# Side-chain recognition between a nanobody and Cas2

The target was the CRISPR-associated endoribonuclease Cas2 from an unclassified member of candidate division Zixibacteria.

Target sequence: MYYLVSYDIADNKQRGRAAKILDDYGSRVQKSVFEIAGLSDEMWKNCLARLNKYVKLGDEDSIRIYLMCETCRGKVQVIGKGPAPMESPDVIII

Starting nanobody (numbered sequentially, not by an antibody scheme): QVQLVESGGGLVQVGGSLRLSCVVSGSLFEFMDAGWYRQAPGKRREMVADISSEGTTKYAGSVKGRFTISRDNAKKTSYLQMNNVKPEDTGVYYCRLEFLREYWGQGTQVTVSS

Predicted structure:
């Protein structure tokens, strides 16, 4: 399964906790954007459980999770500086 | 964009039974804590029952032994089974969810008649 996770969290402490947790499961590709690939269902559930345990969202905050299809993932383009899109779940992050 | 739709409210006779349902939109229900709260006219909203994402239940003393909270993660639904209802159970019943923040339904009226 491939996920793009983008968050908009105002509080620095809560934002830092979200980033720190997501860093254990995926790669940071922009300041508030992570790519997550190759997770089992169990690992994904664990990621969500940790976010729920340690992060509190304010009224204006959000986390967006996009399920990315395999074909769509292969068509991601990067303009400017940044890490290359993930090409294979077995190669990207663990 | 969590949306909650309560149903199952209405008129019920004293000693009767009623089942409330809360259907939740989105793919994250299995990670959410769920609950039911109620509010009678002129009173504060009070907890009735809670069920954690792990299945652990908690009840207000006034409903313990009469009400049962349950969940069906496949149907993304939280249930409140209300048995042996009493006049003091009359009120608006609200579905509550929590995942990173709180979510509330619009409420469903339960009226216990003699």
């Amino acid at each position: 399964m491939y996920y793009l996770v983008s968050y908009d969290i105002a509080d620095n402490k809560q934002r830092g906790r979200a980033a720190k947790i997501l860093d254990d499961y995926g790669s940071r590709v922009q300041k508030s954007v992570f790519e997550i690939a190759g997770l089992s269902d169990e690992m994904w559930k664990n990621c969500l459980a940790r976010l729920n345990k340690y992060v509190k969202l304010g009224d204006e905050d959000s986390i967006r999770i996009y399920l990315m299809c395999e074909t769509c993932r292969g068509k991601v383009q990067v303009i400017g500086k940044g890490p290359a899109p993930m090409e294979s779940p077995d190669v990207i992050i663990i | 964009q969590v949306q909650l739709v309560e149903s199952g409210g209405g008129l019920v006779q004293v000693g009767g039974s009623l089942r409330l349902s809360c259907v939740v939109s989105g793919s994250l229900f299995e990670f959410m804590d769920a609950g039911w709260y109620r509010q009678a006219p002129g009173k504060r909203r009070e907890m009735v029952a809670d069920i954690s994402s792990e299945g652990t239940t908690k009840y207000a003393g006034s409903v313990k032994g009469r009400f049962t909270i349950s969940r069906d993660n496949a149907k993304k639904t939280s249930y409140l089974q209300m048995n042996n209802v009493k006049p003091e159970d009359t009120g608006v019943y609200y579905c509550r969810l929590e995942f990173l923040r709180e979510y509330w339904g619009q409420g469903t009226q339960v009226t216990v008649s003699s």

All structures and binding effects described here were computed, not measured.

## Round 1: L28R

L28R, in the nanobody's CDR1, was predicted to weaken binding. The leucine had only grazed target L48, and the arginine variant could not be placed reliably on Cas2. A charged group may be unwelcome beside this nonpolar helix residue, although so light a contact explains little. The starting sequence remained the working design.

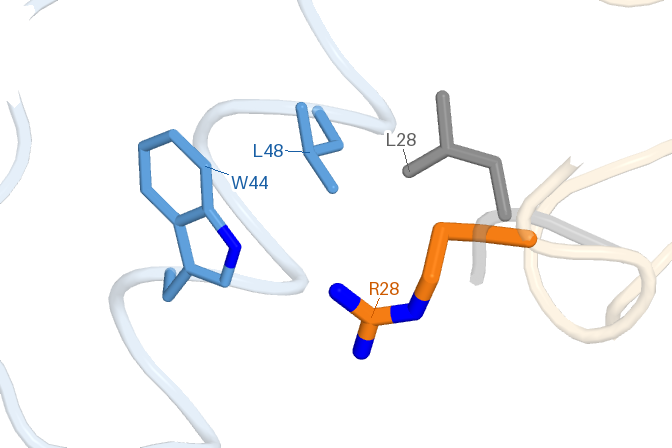
L28R near target W44 and L48, with the old side chain in gray, the new one in orange and target residues in blue. Throughout, dashed lines are the polar contacts of just the one model drawn; the text counts only contacts that most of the models share.

## Round 2: F31T and L100I

Combining F31T in CDR1 with L100I in CDR3 was predicted to weaken binding. F31 had rested against target K45 and L48. L100 had nestled among target L51, N52, V55 and L57, while its backbone hydrogen-bonded to N52 and to the backbone of L57.

The variant had no dependable binding geometry. Threonine offers far less nonpolar surface than phenylalanine, and isoleucine branches close to the backbone, so either could have spoiled the fit. Neither was kept.

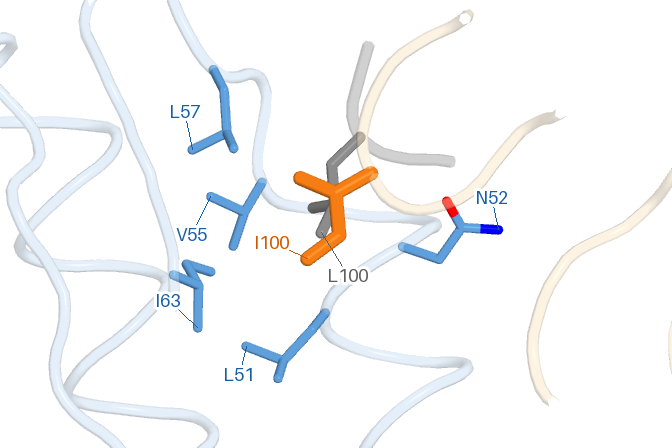
L100I with target L51, N52, V55, L57 and I63.

## Round 3: L100M

On its own, L100M was predicted to strengthen binding. Methionine preserved the leucine's nonpolar contacts and backbone hydrogen bonds, and also reached I63 on a target strand. Its longer, unbranched side chain probably extended further into the hydrophobic pocket without displacing the main chain. M100 entered the working design.

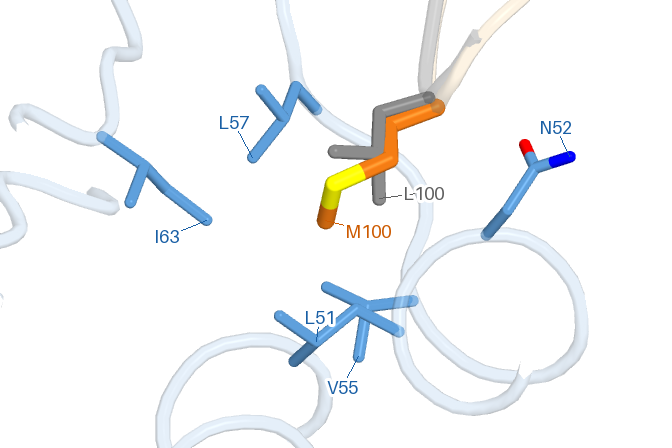
L100M among target L51, N52, V55, L57 and I63.

## Round 4: E30D, F99M and M100I

Together, E30D, F99M and M100I were predicted to weaken binding greatly. In CDR1, E30 had formed a salt bridge with target K45; in CDR3, F99 had lain against target L48 and N52, next to M100 in its pocket. The modelled complex became too uncertain to assign new contacts. A shorter acid, a lost ring and a branched pocket residue were all possible causes, and all were discarded.

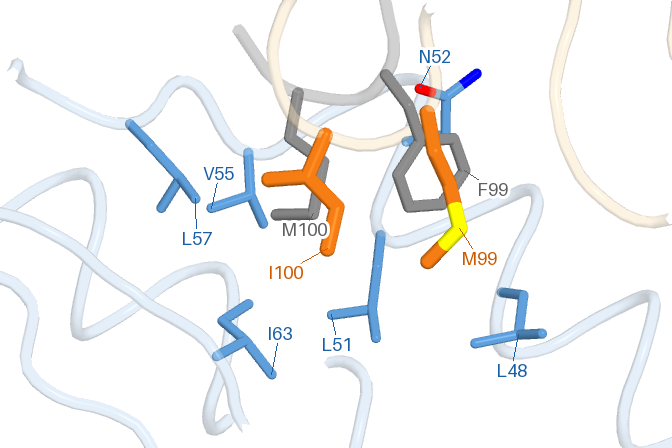
M100I and F99M with target L48, L51, N52, V55, L57 and I63.

## Round 5: E98A, F99W and M100R

Much weaker binding was predicted for the CDR3 substitutions E98A, F99W and M100R. Alanine could not maintain the salt bridge from E98 to target K56, tryptophan added bulk where F99 had met the target helix, and arginine put a charge where M100 had been surrounded by hydrocarbon. Burying such a charge is usually costly, but no trustworthy complex emerged and the effects could not be separated. The working design stood.

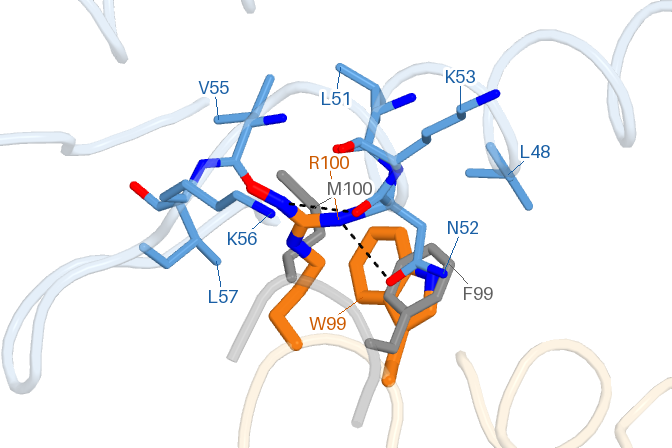
M100R and F99W with target L48, L51, N52, K53, V55, K56 and L57.

## Round 6: F31Y

F31Y was predicted to leave binding essentially unchanged. Tyrosine lay against target K45 and L48 just as phenylalanine had. The shared ring apparently supplied the useful surface, and the added hydroxyl was tolerated without finding a partner. The working design retained F31.

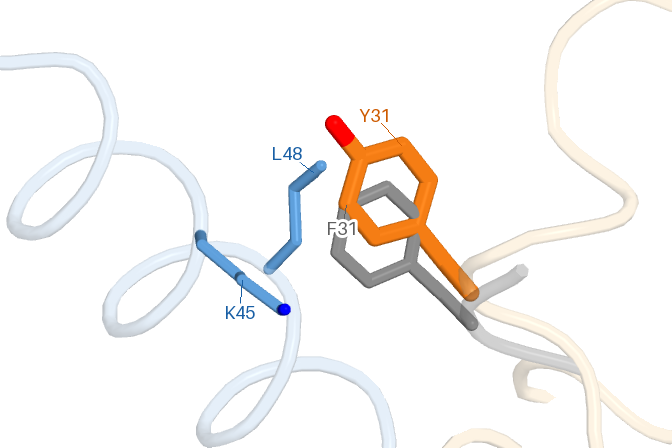
F31Y beside target K45 and L48.

## Round 7: E30P and F99I

The pair E30P and F99I was predicted to weaken binding. Proline gave up the salt bridge to target K45, and isoleucine only brushed target N52, where phenylalanine had covered both L48 and N52. Nanobody R101 also lost its hydrogen bond to the backbone of target D59. New contacts from nanobody F31 to target W44 and from nanobody D33 to target N52 evidently did not compensate, and the pair was dropped.

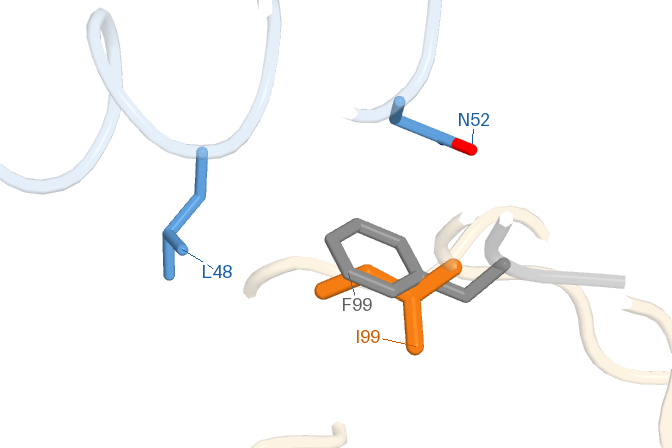
F99I next to target L48 and N52.

## Round 8: E98K and F99L

E98K with F99L was predicted to strengthen binding. Position 98 exchanged its salt bridge to target K56 for hydrogen bonds to target N52, involving the side chains and backbones of both residues. L99 stayed against N52 but no longer reached L48. Nanobody D33 also hydrogen-bonded to N52, while R101 lost its bond to the target D59 backbone.

An asparagine amide can both donate and accept hydrogen bonds, and the network around it plausibly outweighed the lost contacts. Both substitutions joined the working design, their individual contributions unresolved.

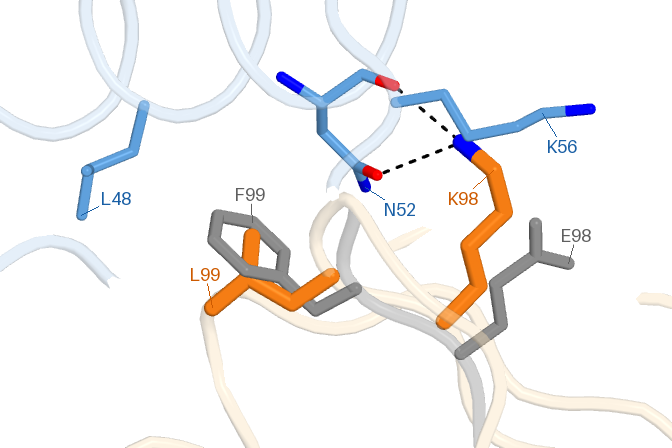
F99L and E98K with target L48, N52 and K56.

## Round 9: S53T and R101Y

A large loss of binding strength was predicted for S53T in CDR2 together with R101Y in CDR3. S53 had sat at the fringe of target K45, and R101 had skimmed the target loop at L57, G58 and D59. These light contacts did not explain why the variant lacked a credible docked arrangement. It was set aside.

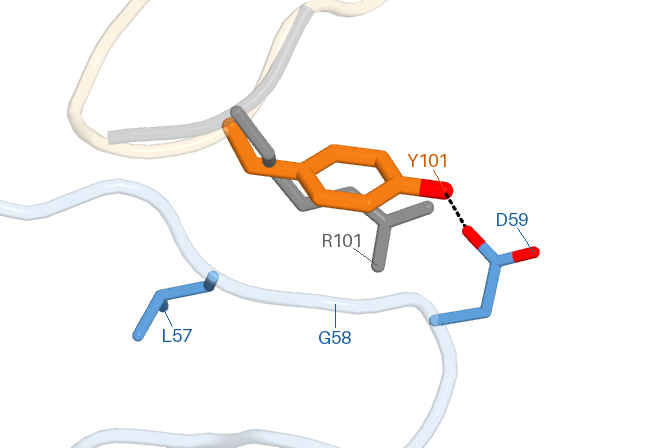
R101Y by target L57, G58 and D59.

## Round 10: R101Y

R101Y alone was predicted to weaken binding. Tyrosine engaged the target loop more closely than arginine had, lying against L57 and hydrogen-bonding to D59, but nanobody K98 lost its backbone hydrogen bond to target N52. In this background, a local gain may have come at the expense of the neighboring network. The milder loss than in round 9 suggested that S53T had done additional harm there. R101 stayed.

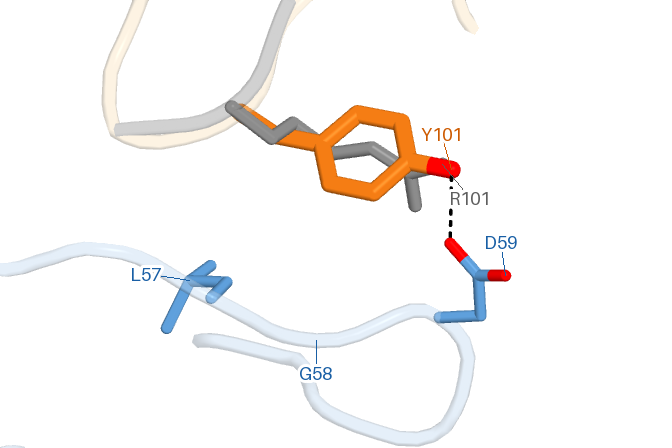
R101Y alongside target L57, G58 and D59.

## Round 11: F31Y, L99I and M100L

The combination of F31Y, L99I and M100L was predicted to weaken binding sharply. Y31 added target W44 to its contacts with K45 and L48. However, I99 made only glancing contact with target N52, L100 fell short of target I63, and nanobody K98 lost a hydrogen bond to N52. Since F31Y had been neutral earlier and M100L reversed a favorable change, the CDR3 substitutions were the likelier causes. None was carried forward.

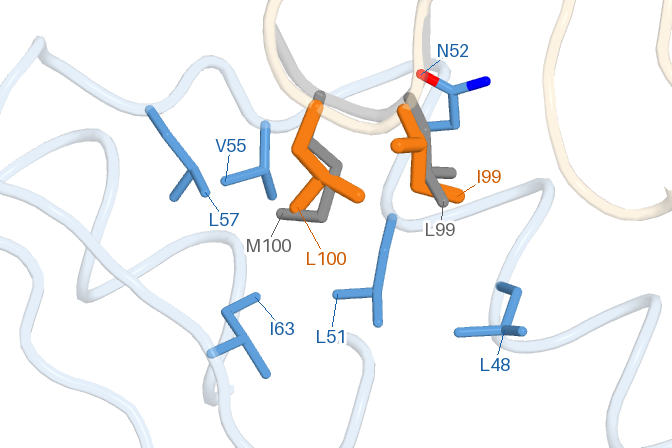
M100L and L99I with target L48, L51, N52, V55, L57 and I63.

## Round 12: F31L

The single substitution F31L was predicted to weaken binding severely. Leucine kept the contact with target L48 but lost the one with K45. Hydrophobicity alone therefore seemed insufficient: a flat ring of phenylalanine's or tyrosine's size could probably span both L48 and the hydrocarbon stem of the lysine. F31 was retained.

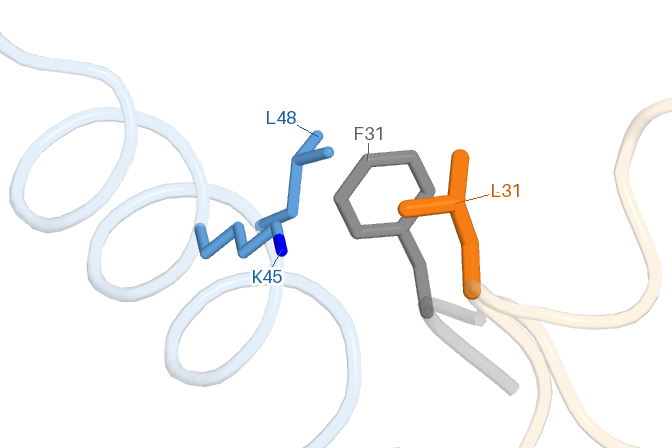
F31L beside target K45 and L48.

## Round 13: F31W and S53K

F31W paired with S53K was also predicted to weaken binding severely. Both nanobody positions had bordered target K45, and the variant's placement on Cas2 was unresolved. Tryptophan may have been too large for the site, or the new lysine may have been repelled by K45. The working design was unaltered.

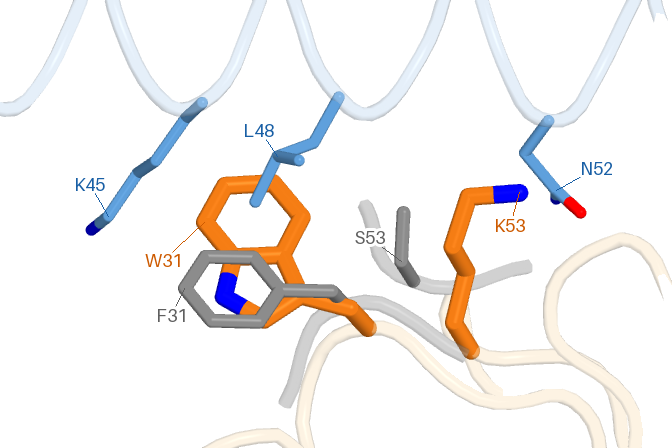
F31W and S53K with target K45, L48 and N52.

## Round 14: K98D and R101K

For K98D with R101K, the prediction was far weaker binding. The short aspartate lost the hydrogen bonds K98 had made to target N52 and formed no salt bridge with target K56, merely grazing both. K101 skimmed the target loop much as arginine had. Although nanobody M100 gained contact with N52, the dismantled network was the most plausible cause of the loss. Both substitutions were rejected.

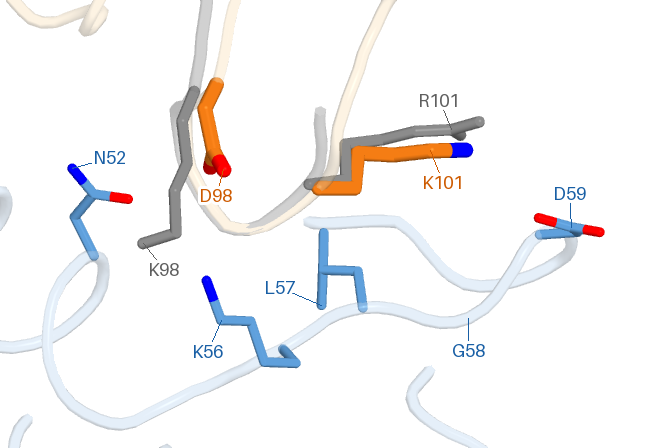
K98D and R101K with target N52, K56, L57, G58 and D59.

## Round 15: D33Y and K98L

D33Y in CDR1 and K98L in CDR3 were together predicted to weaken binding substantially. Both original side chains had hydrogen-bonded to target N52. Leucine has no polar side-chain group, and tyrosine is much bulkier than aspartate. The complex could not be modelled with confidence, consistent with N52 needing well-placed polar partners. D33 and K98 remained.

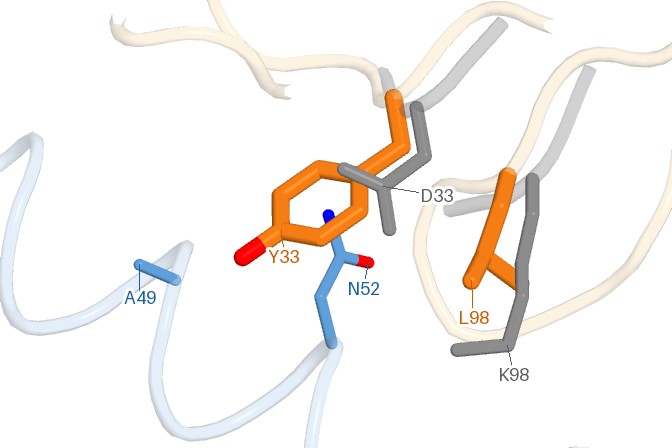
K98L and D33Y near target A49 and N52.

## Round 16: S53G and L99I

Binding was predicted to weaken greatly with S53G and L99I. Glycine lost the serine's faint contact with target K45, while isoleucine still lay against target N52. These small differences did not account for the outcome. Added flexibility in CDR2 or branching near the CDR3 backbone might have contributed, and neither change was adopted.

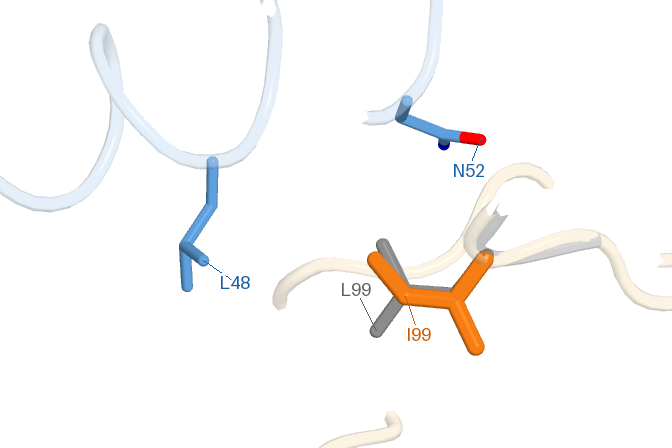
L99I near target L48 and N52.

## Round 17: F31Y, S52D and G55D

F31Y, joined by S52D and G55D in CDR2, was predicted to strengthen binding. Y31 kept the ring contacts with target K45 and L48. Neither aspartate made lasting contact with Cas2, but the backbone of nanobody S53 gained a hydrogen bond to K45. The acids may have adjusted the CDR2 conformation or made its charge more attractive to that lysine, though no substitution could be credited individually. All three entered the working design.

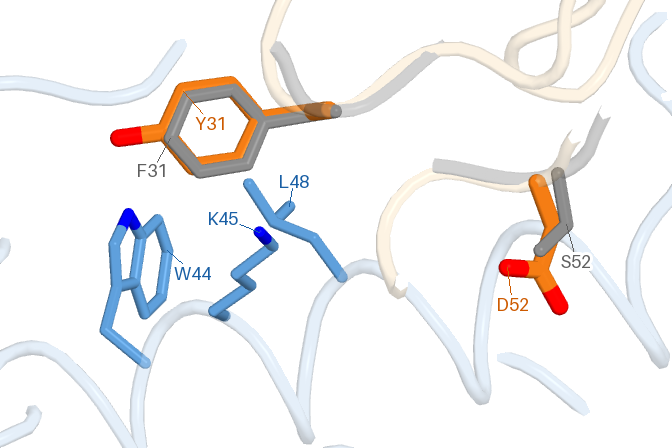
F31Y and S52D with target W44, K45 and L48.

## Round 18: L99F and E102D

In CDR3, L99F with E102D was predicted to weaken binding. Phenylalanine regained contact with target L48 while keeping N52, and position 102 stayed clear of the target with either acid. Meanwhile, the backbone hydrogen bonds from nanobody S53 to target K45 and from nanobody K98 to target N52 disappeared. The extra nonpolar contact apparently did not repay these losses, so the working design was kept.

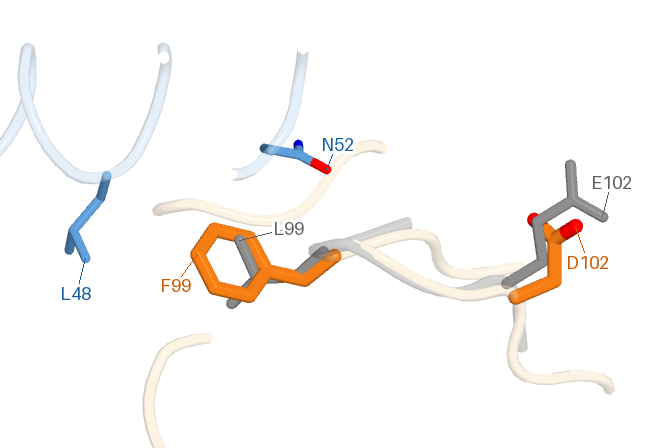
L99F and E102D with target L48 and N52.

## Round 19: E54D and R101Y

E54D in CDR2, combined with R101Y, was predicted to strengthen binding. E54 had only brushed target N46, whereas the shorter D54 formed a salt bridge with target K45. Y101 again lay against target L57 and hydrogen-bonded to D59, and nanobody Y31 gained contact with target W44.

Unlike in round 10, K98 kept its backbone hydrogen bond to target N52. The new salt bridge and the earlier CDR2 changes may have let the interface accommodate tyrosine, but its own contribution was not isolated. Both substitutions were kept.

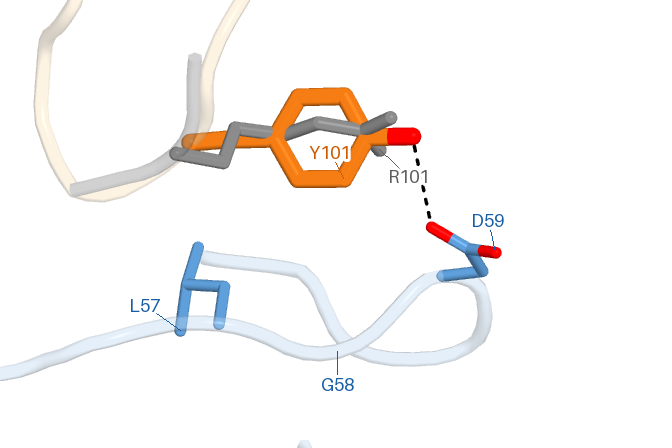
R101Y with target L57, G58 and D59.

## The final design

Round 19 gave the best design, which had a confidently modelled interface and was predicted to bind far more strongly than the starting nanobody. It carried F31Y, S52D, E54D, G55D, E98K, F99L, L100M and R101Y.

Final sequence: QVQLVESGGGLVQVGGSLRLSCVVSGSLFEYMDAGWYRQAPGKRREMVADIDSDDTTKYAGSVKGRFTISRDNAKKTSYLQMNNVKPEDTGVYYCRLKLMYEYWGQGTQVTVSS

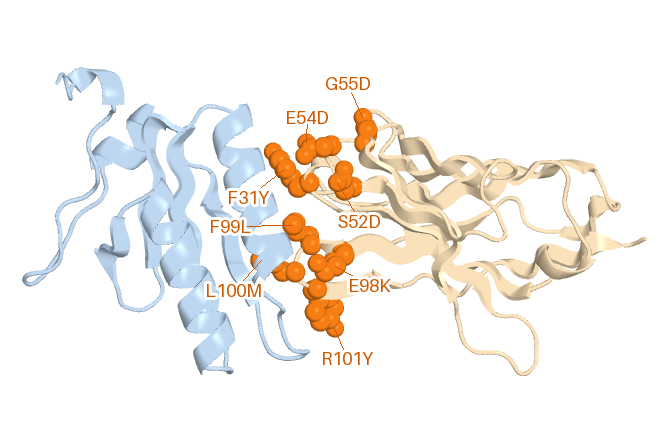
The whole final complex, with the target in pale blue, the nanobody in pale orange and side chains that differ from the start as orange spheres.

## What Cas2 wants from a binder

The predictions favored a long, flexible, nonpolar side chain at nanobody position 100, in the pocket formed by target L51, V55, L57 and I63, with backbone hydrogen bonds to N52 and L57. Methionine outperformed leucine. At position 31 they favored phenylalanine or tyrosine across target K45 and L48, with the final tyrosine also reaching W44.

The preferred polar contacts centered on target N52 and K45. N52 was best served by hydrogen bonds from nanobody K98 and D33, with L99 alongside. K45 suited an acidic CDR2, with a salt bridge from D54 and a backbone hydrogen bond from S53. Tyrosine at 101, against target L57 and D59, was favored only in company with that remodelled CDR2.

The predictions argued directly against leucine at 31 and arginine at 28. More tentatively, because these were tried only in combinations, they disfavored isoleucine at 99 or 100, arginine at 100, threonine or tryptophan at 31, and replacing D33, S53 or K98. Added nonpolar contact was generally a poor trade when it came with lost hydrogen bonds to target N52.